# Designing an antibody against ribosomal protein eL24

The antibody covers a surface of large ribosomal subunit protein eL24 that runs from strands bearing aromatic side chains, across a helix, to a stretch rich in arginine and lysine. The heavy chain lies mainly over the strands and helix, and the light chain over the basic stretch.

Target sequence: MEKRKCSFCGVAIEQGTGKLYARKDGTVFYFCSSKCQRNLNLGRIPRKVRWTEAGRKARGKAAK

Starting antibody variable domains: VH: EVKLVESGGGLVKPGGSLKLSCAASGFSVSDYFMSWVRQTADKRLEWVASIGMFGALYYSGSVKGRFTISRDIARNILYLQMSSLRSEDTAMYYCARHADLLGYIEHWGQGTLVTVSS VL: DVVVTQTPLSLPVSLGDQASISCRSSEVDEDSDEFSDVEWYLQKPGQSPKLLIYKSSDRFPGVPDRFSGSGSGTDFTLKISRVEAEDLGVYYCFDALDGSYKFGGGTKLEIK

This is the structural model for those sequences.
Amino acid sequence: MEKRKCSFCGVAIEQGTGKLYARKDGTVFYFCSSKCQRNLNLGRIPRKVRWTEAGRKARGKAAK
Amino acid sequence: EVKLVESGGGLVKPGGSLKLSCAASGFSVSDYFMSWVRQTADKRLEWVASIGMFGALYYSGSVKGRFTISRDIARNILYLQMSSLRSEDTAMYYCARHADLLGYIEHWGQGTLVTVSS
Amino acid sequence: DVVVTQTPLSLPVSLGDQASISCRSSEVDEDSDEFSDVEWYLQKPGQSPKLLIYKSSDRFPGVPDRFSGSGSGTDFTLKISRVEAEDLGVYYCFDALDGSYKFGGGTKLEIK
């Protein structure tokens, strides 16, 4: 099984850890922790959150 | 073919109650972050309430304690129960589906008009 | 709480003119773990709003390239390089920060 990244923060999820959520349409979300699941449920956008991989890329891309 | 159809608007006196419905098709209401957004006569848009994929509820300060967002997953309907209505609640009420992880509102309904007047 | 300020409120133009609309999203608290970027919506008369720009600068599929968005930090701009009749309506910027979702007050683009 290929390593999966957290759908919210982008960190790699170690095998045997984390949470999986499947939508009815077959889309799958992976969460490294309950924190990331709660943030997604809050409607927070990963690219706008400073501590996520997407957020760091968005701020670093703008600086470059 | 995502479609959102609001209904249940109408004329109501101050202090009254009204329940809005948003019938959704082309997706499950339990799969997306969804919101109610209202537009007043001066064309201002105001976010009202949201419900997350796992059922978390969020309200703007102007409606907290008076409005309740909910959904019926089996019928695929989003609701807004409005109580203690005030004249400033007069608006066109839109149902909205957000794009996941991108945050923007991807789909808007056509709206249902709520008028709060003596 | 986020405050989103949009200027101008009314923007009369001739067809073919360039139009520019400004959006300022409120200062982010130093304790906040979020930063601003905005969406731009257009509401044509009698219609629901439709998305034009997301991530401050990305055009939504089907949006003509005469629309461009820019900005960072707290200041954002939407430009229309050559206004057409189909571009008339009310433009809104939108920001979601700190559990709050806010629209700008709107800019009515109209023929003078």
């Amino acid at each position: 099984m290929e390593k999966r990244k957290c759908s919210f923060c982008g960190v790699a999820i170690e095998q045997g850890t984390g949470k999986l959520y499947a939508r009815k349409d077959g889309t799958v979300f992976y969460f490294c922790s309950s924190k990331c699941q709660r943030n997604l449920n809050l409607g927070r956008i990963p690219r706008k959150v400073r501590w996520t991989e997407a957020g760091r890329k968005a701020r670093g891309k703008a600086a470059k | 073919e995502v479609k959102l159809v609001e209904s249940g608007g109408g004329l109501v006196k101050p202090g009254g109650s009204l329940k809005l419905s948003c019938a959704a098709s082309g997706f499950s209401v339990s799969d997306y972050f969804m919101s109610w957004v209202r537009q007043t006569a001066d064309k201002r848009l105001e976010w009202v309430a949201s419900i997350g994929m796992f059922g978390a509820l969020y309200y703007s300060g102007s409606v907290k304690g008076r409005f309740t967002i909910s959904r019926d997953i089996a019928r695929n309907i989003l609701y807004l129960q409005m109580s203690s209505l005030r004249s400033e609640d007069t608006a066109m009420y839109y149902c909205a589906r957000h794009a996941d992880l991108l945050g923007y509102i991807e789909h808007w309904g056509q709206g249902t008009l709520v008028t709060v007047s003596s | 709480d986020v405050v989103v300020t949009q200027t101008p409120l009314s923007l009369p133009v001739s067809l073919g003119d360039q139009a520019s609309i400004s959006c300022r999203s409120s200062e982010v608290d130093e304790d906040s773990d979020e930063f601003s970027d905005v969406e731009w919506y257009l509401q044509k008369p009698g219609q629901s709003p439709k998305l034009l720009i997301y991530k401050s600068s990305d055009r939504f599929p089907g949006v003509p390239d005469r629309f461009s968005g820019s900005g960072s930090g707290t200041d954002f701009t939407l430009k229309i390089s050559r206004v057409e009749a189909e571009d008339l309506g009310v433009y809104y910027c939108f920001d979601a920060l700190d559990g709050s979702y806010k629209f700008g007050g709107g800019t009515k683009l109209e023929i003078k």

All structures and effects on binding here are computed, and none has been tested experimentally. Numbering is sequential along each chain. Antibody residues are marked heavy or light, and all others belong to the target. Each variant is built on the running best and compared with it.

## Light CDR1 and heavy CDR2 and CDR3

Light Glu34 forms a salt bridge with target Arg44 and rests against Lys48. What does light Glu34→Gln do?

Prediction: Predicted binding is essentially unchanged, so the starting design remains the running best. The glutamine lies against Lys48 and Val49. Its predecessor's salt bridge is gone, as is the one from light Asp33 to Arg44, suggesting that these pairings add little net benefit here.

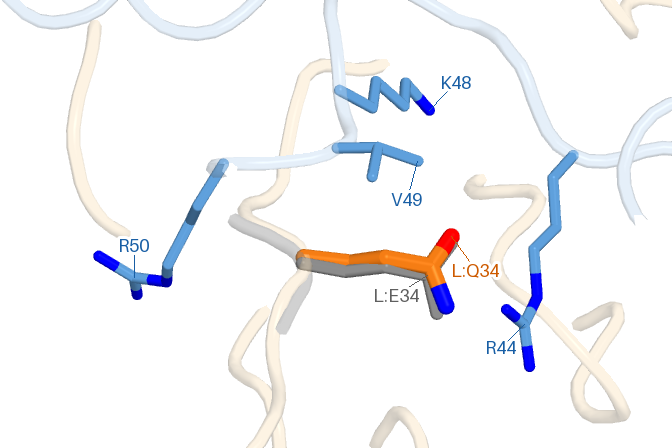
Light Glu34→Gln near Arg44, Lys48 and Val49, with the old side chain gray, the new one orange and target residues blue. These views use one predicted model apiece and draw its polar contacts as dashes; a bond that most other predictions lack is treated as absent in the text.

Heavy Leu101 sits against target Phe29, Leu40 and Pro46, while heavy Gly103 grazes Ile45. How does heavy Leu101→Ile/Gly103→Arg fare?

Prediction: It scores about level with the running best and is not kept. Isoleucine retains the same partners, and arginine meets Ile45 and hydrogen-bonds to the Leu40 backbone. These gains may be offset at Arg47, which loses its bonds to heavy Leu102 and light Glu39.

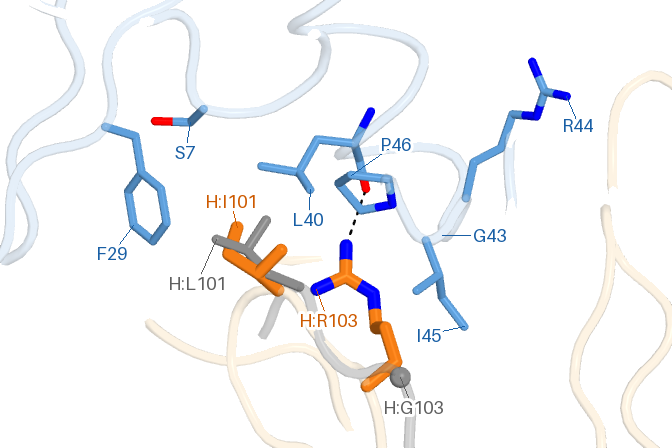
Heavy Leu101→Ile/Gly103→Arg with target Phe29, Leu40, Ile45 and Pro46.

Heavy Gly52 brushes target Asn41, and heavy Leu101 covers Phe29, Leu40 and Pro46. What follows from heavy Gly52→Leu/Leu101→Pro?

Prediction: Predicted binding is reduced, and the variant is dropped. It has no reliable modeled placement, so its contacts are unknown. Leucine might crowd CDR2 or proline might distort CDR3, but neither change can be singled out.

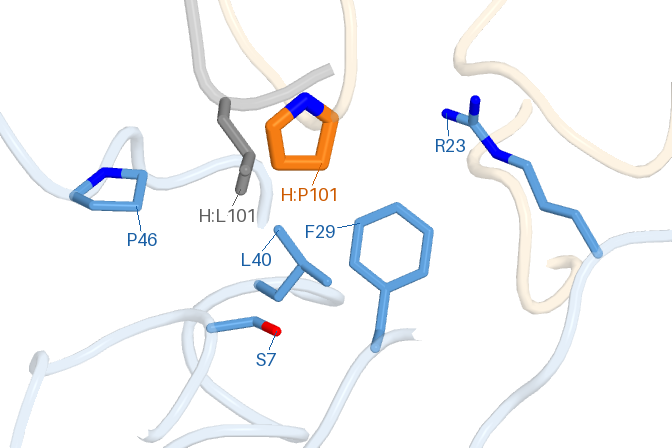
Heavy Leu101→Pro with target Phe29, Leu40 and Pro46.

## Heavy CDR1 and light CDR3

Heavy Ser28 only just reaches target Lys24. What is the effect of heavy Ser28→His?

Prediction: Predicted binding stays about the same, and serine is retained. The larger histidine leans on Lys24, but this peripheral contact seems to be worth little.

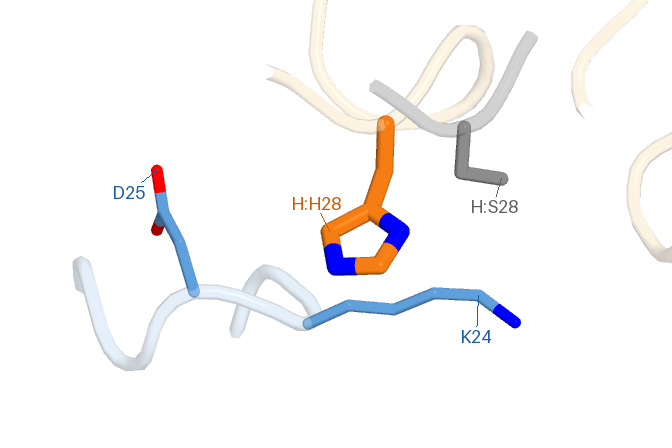
Heavy Ser28→His beside target Lys24 and Asp25.

Light Tyr101, in CDR3, makes faint contact with target Gly43. What happens with light Tyr101→Arg?

Prediction: Predicted binding is greatly improved, and this variant becomes the running best. Arginine hydrogen-bonds to the Gly43 backbone, probably because its long, flexible side chain can bring a donor to the loop's carbonyl oxygen. The heavy chain also adjusts: heavy Asp31 trades its bond to Lys24 for one to Tyr21 and escapes the like charge of Asp25, heavy Gly55 gains a backbone bond to Asn41, and heavy Leu101 leaves Leu40.

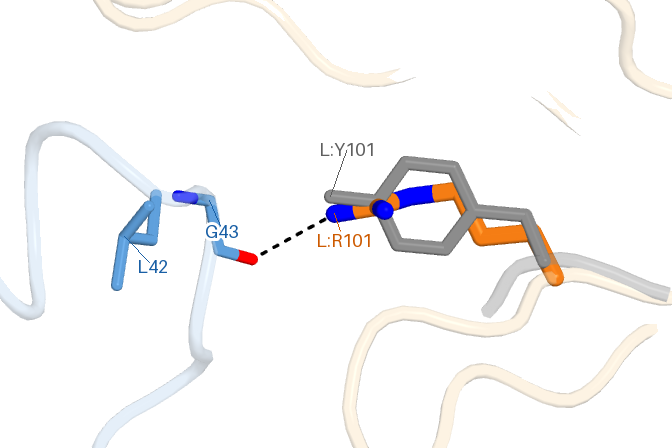
Light Tyr101→Arg beside target Leu42 and Gly43.

Heavy Ser28 now has no consistent target contact, and light Leu97 skims Lys48. How does heavy Ser28→Thr/light Leu97→Gln compare?

Prediction: It scores above the running best, and both changes are carried forward. Threonine scarcely reaches Lys24 and glutamine scarcely reaches Lys48, although light Glu34 settles against Lys48 and Val49. The contacts do not clearly explain the gain or show which change supplies it.

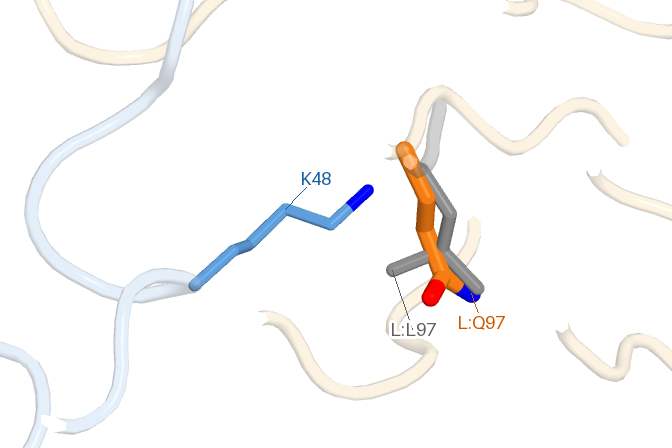
Light Leu97→Gln beside target Lys48.

## Around the target's basic stretch

Light Asp33 pairs with target Arg44 and hydrogen-bonds to Trp51 and, backbone to backbone, Arg50. Light Asp37 pairs with Arg47 and contacts Lys48. What does light Asp33→Ile/Asp37→Trp do?

Prediction: Predicted binding is sharply reduced, and both aspartates stay. No dependable bound arrangement emerges. Replacing small acids with bulkier, nonpolar groups probably spoils the match to this positive surface, though the individual costs are unknown.

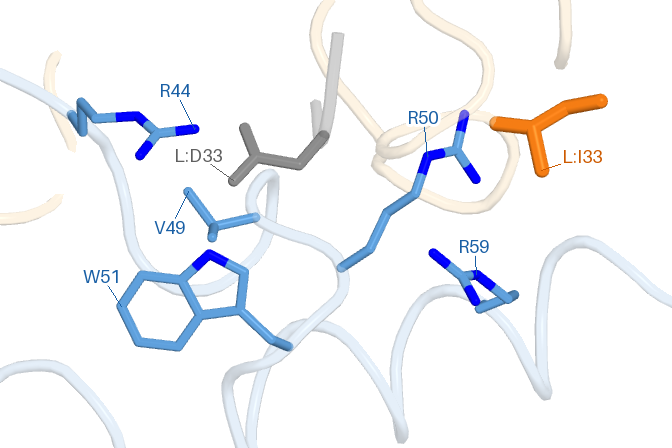
Light Asp33→Ile, overlaid on the earlier design's pose, near target Arg44, Arg50 and Trp51.

Light Arg101 hydrogen-bonds to the backbone of target Gly43. How does light Arg101→Gln fare?

Prediction: The variant scores far below the running best and is discarded. Glutamine finds no lasting target contact, and heavy Leu102 loses its bond to Arg47, despite new heavy-chain contacts with Leu40 and Leu42. Glutamine can also donate hydrogen bonds, so arginine's reach or charge likely matters.

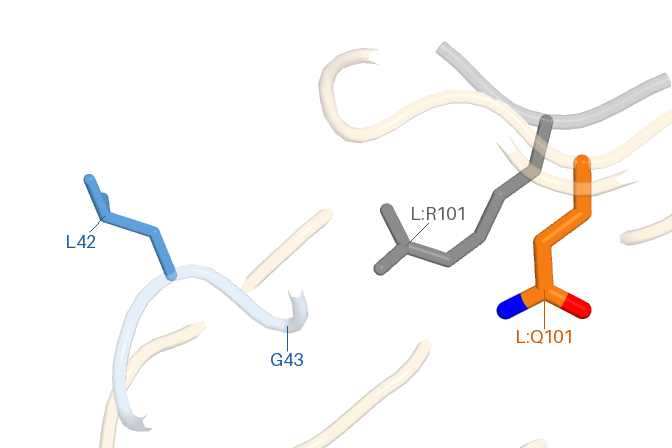
Light Arg101→Gln beside target Leu42 and Gly43.

Heavy Gly103 lightly touches target Ile45. Light Phe35 nestles among Arg47, Lys48, Arg50 and Ala58, its backbone bonded to that of Lys48. What follows from heavy Gly103→Ala/light Phe35→Asp?

Prediction: Predicted binding is greatly reduced, so neither change is kept. The antibody cannot be placed with confidence. Arginine and lysine have long hydrocarbon segments that a ring can cover, and aspartate may forfeit that packing despite its complementary charge. The alanine could also contribute.

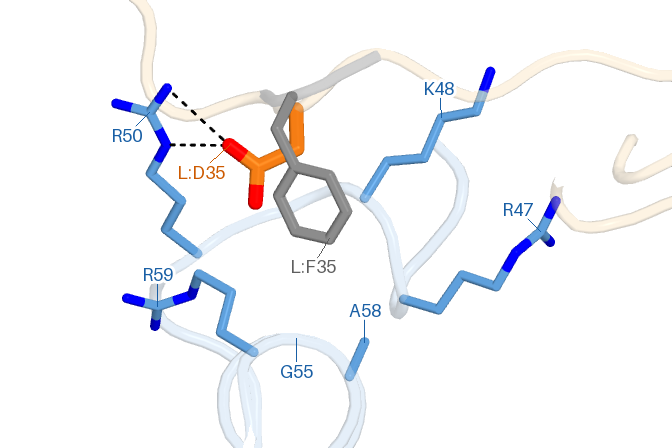
Light Phe35→Asp among target Arg47, Lys48, Arg50 and Ala58.

Light Asp95 forms a salt bridge with target Lys48, and light Arg101 bonds to the Gly43 backbone. What happens with light Asp95→Tyr/Arg101→Tyr?

Prediction: This pair scores far below the running best and is set aside. Its bound position is uncertain. Restoring tyrosine at light 101 presumably surrenders the earlier gain, and removing the acid facing Lys48 may add to the loss.

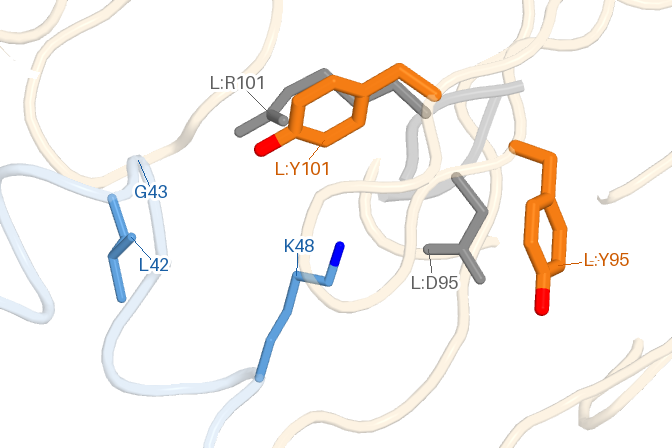
Light Asp95→Tyr/Arg101→Tyr with target Leu42, Gly43 and Lys48.

## Heavy CDR3 and neighboring loops

Heavy Leu102 hydrogen-bonds through its backbone to target Arg47, while light Asp95 pairs with Lys48. How does heavy Leu102→His/light Asp95→Glu compare?

Prediction: Predicted binding is reduced, and the running best stands. Histidine preserves the backbone bond, but glutamate makes no steady contact, and Lys48 pairs with light Asp37 instead. Light Glu34 also loses packing. The longer acid may fit poorly at light 95, though a cost from histidine cannot be excluded.

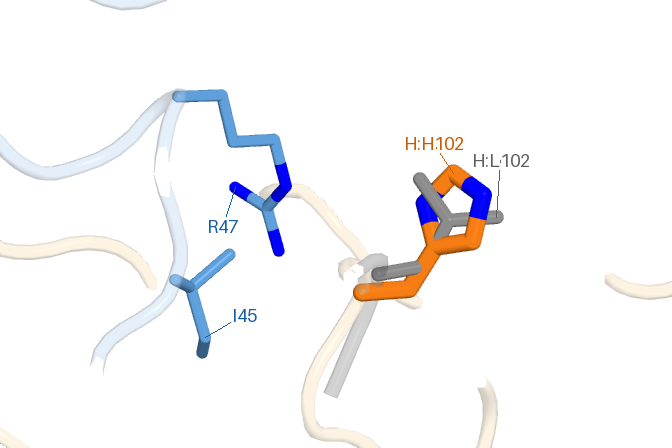
Heavy Leu102→His beside target Ile45 and Arg47.

Heavy Tyr58, in CDR2, rests on target Leu42, and heavy Leu102 has its backbone bond to Arg47. What does heavy Tyr58→Gln/Leu102→Asp do?

Prediction: Predicted binding is improved, making this the running best. Glutamine stays against Leu42 and adds a hydrogen bond to its backbone. Aspartate loses the Arg47 bond and only grazes Ile45 and Arg47. The new hydrogen bond or the extra negative charge near a basic surface could help, but their effects are not separated.

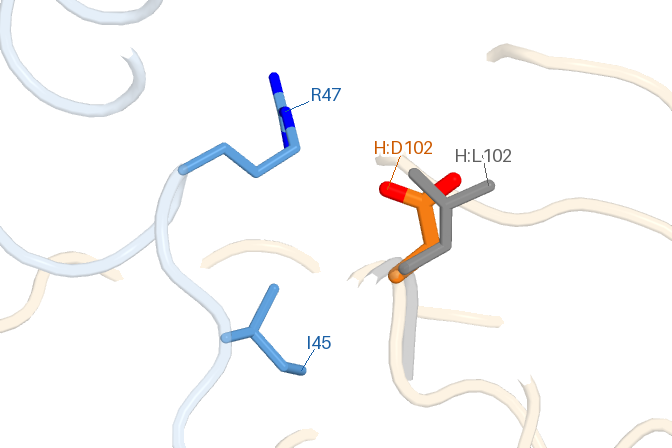
Heavy Leu102→Asp beside target Ile45 and Arg47.

Heavy Ser30, in CDR1, makes marginal contact with target Tyr21. What is the effect of heavy Ser30→Gly?

Prediction: With predicted binding about unchanged, serine stays. Glycine touches Tyr21 just as faintly, suggesting that the hydroxyl contributes little. Elsewhere, light Phe35 loses its packing against Arg47.

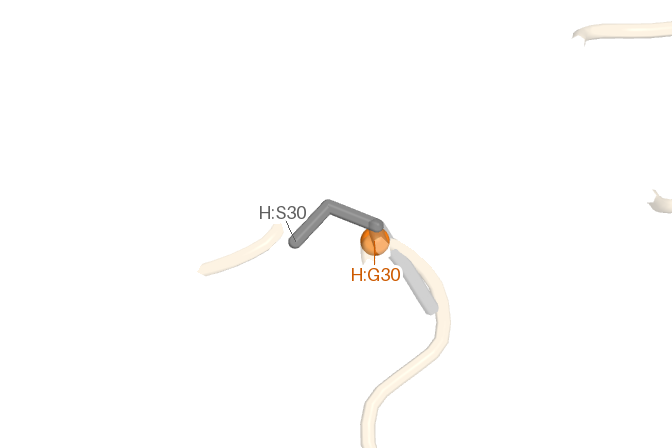
Heavy Ser30→Gly, with no target residue close enough to be drawn.

## Loops facing target Leu42 to Arg50

Heavy Gln58 touches target Leu42 and bonds to its backbone, and light Asp98 now forms a salt bridge with Arg44. How does heavy Gln58→Ile/light Asp98→Tyr fare?

Prediction: It scores roughly even with the running best and is not adopted. Both new side chains lie against Leu42, tyrosine also meets Arg44, and light Arg101 regains a bond to the Gly43 backbone. These contacts may compensate for the lost polar ones.

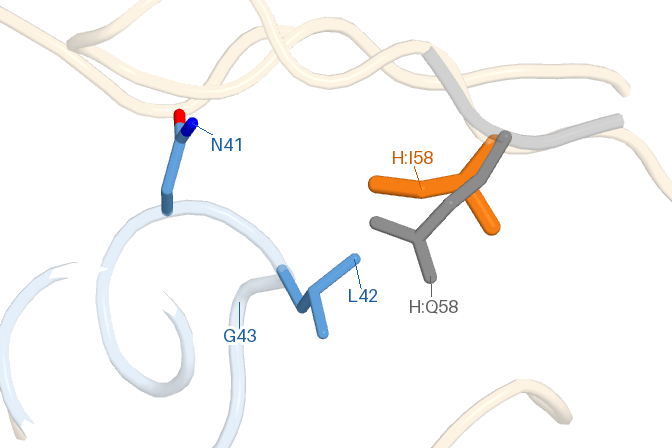
Heavy Gln58→Ile near target Asn41, Leu42 and Gly43.

Light Phe35 lies among target Arg47, Lys48, Arg50 and Ala58, while light Asp98 pairs with Arg44. What follows from light Phe35→Tyr/Asp98→Leu?

Prediction: Predicted binding is practically unchanged, and neither change is carried forward. Tyrosine keeps the ring's contacts and adds a hydrogen bond to the Arg47 backbone. Leucine rests on Leu42 and Arg44, and light Asp37 gains a salt bridge with Lys48. Either ring appears acceptable at light 35.

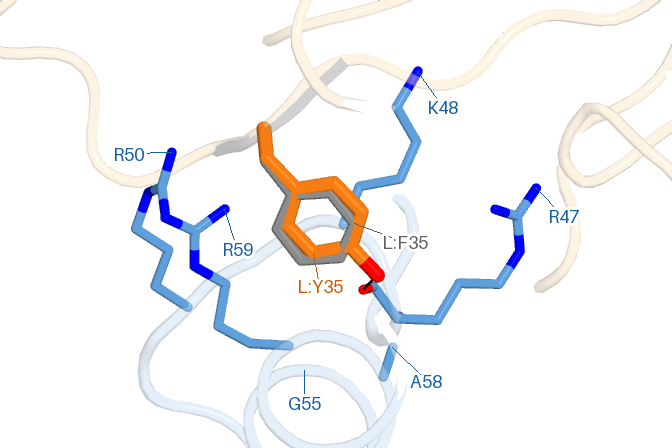
Light Phe35→Tyr among target Arg47, Lys48, Arg50 and Ala58.

## The whole interface

The best design overall combines heavy Ser28→Thr/Tyr58→Gln/Leu102→Asp with light Leu97→Gln/Tyr101→Arg. Its predicted binding is greatly improved over the start, and its interface is modeled with confidence.

Final sequence: VH: EVKLVESGGGLVKPGGSLKLSCAASGFTVSDYFMSWVRQTADKRLEWVASIGMFGALQYSGSVKGRFTISRDIARNILYLQMSSLRSEDTAMYYCARHADLDGYIEHWGQGTLVTVSS VL: DVVVTQTPLSLPVSLGDQASISCRSSEVDEDSDEFSDVEWYLQKPGQSPKLLIYKSSDRFPGVPDRFSGSGSGTDFTLKISRVEAEDLGVYYCFDAQDGSRKFGGGTKLEIK

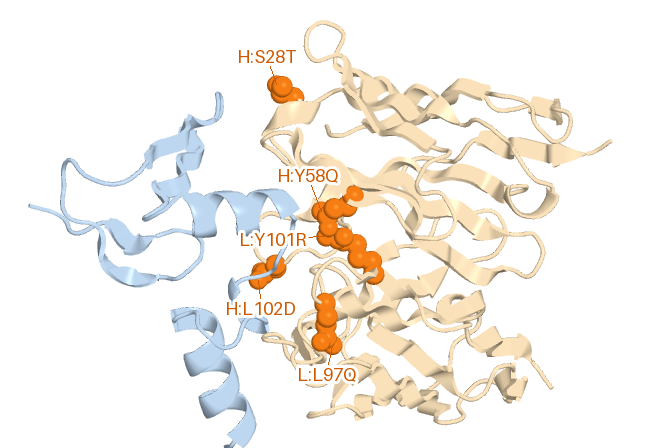
The final complex, with the target pale blue, the antibody pale orange and side chains that differ from the start as orange spheres.

The predictions most clearly favor arginine at light 101, where it can reach the target backbone at Gly43 or, in the final design, Leu42. Along the basic stretch, they favor an aromatic ring at light 35 and short acids at light 33, 37 and 95, facing Arg44, Arg47 and Lys48 respectively, although this evidence comes from paired changes.

On the other side, heavy Met53 and Phe54 cover the target's aromatic strands, the heavy CDR2 backbone bonds to Asn41, and heavy Asp100 pairs with Arg23. These roles are modeled but were not probed by changing those residues. Glutamine at heavy 58 and aspartate at heavy 102 are favored together, while heavy 28 and 30 and light 34 and 98 appear tolerant.

The predictions disfavor tyrosine or glutamine at light 101, along with variants that enlarge the short light-chain acids at 33, 37 and 95, replace the light 35 ring with an acid, or combine leucine at heavy 52 with proline at heavy 101. This basic target appears to want well-placed negative charge together with aromatic packing and a long hydrogen-bond donor.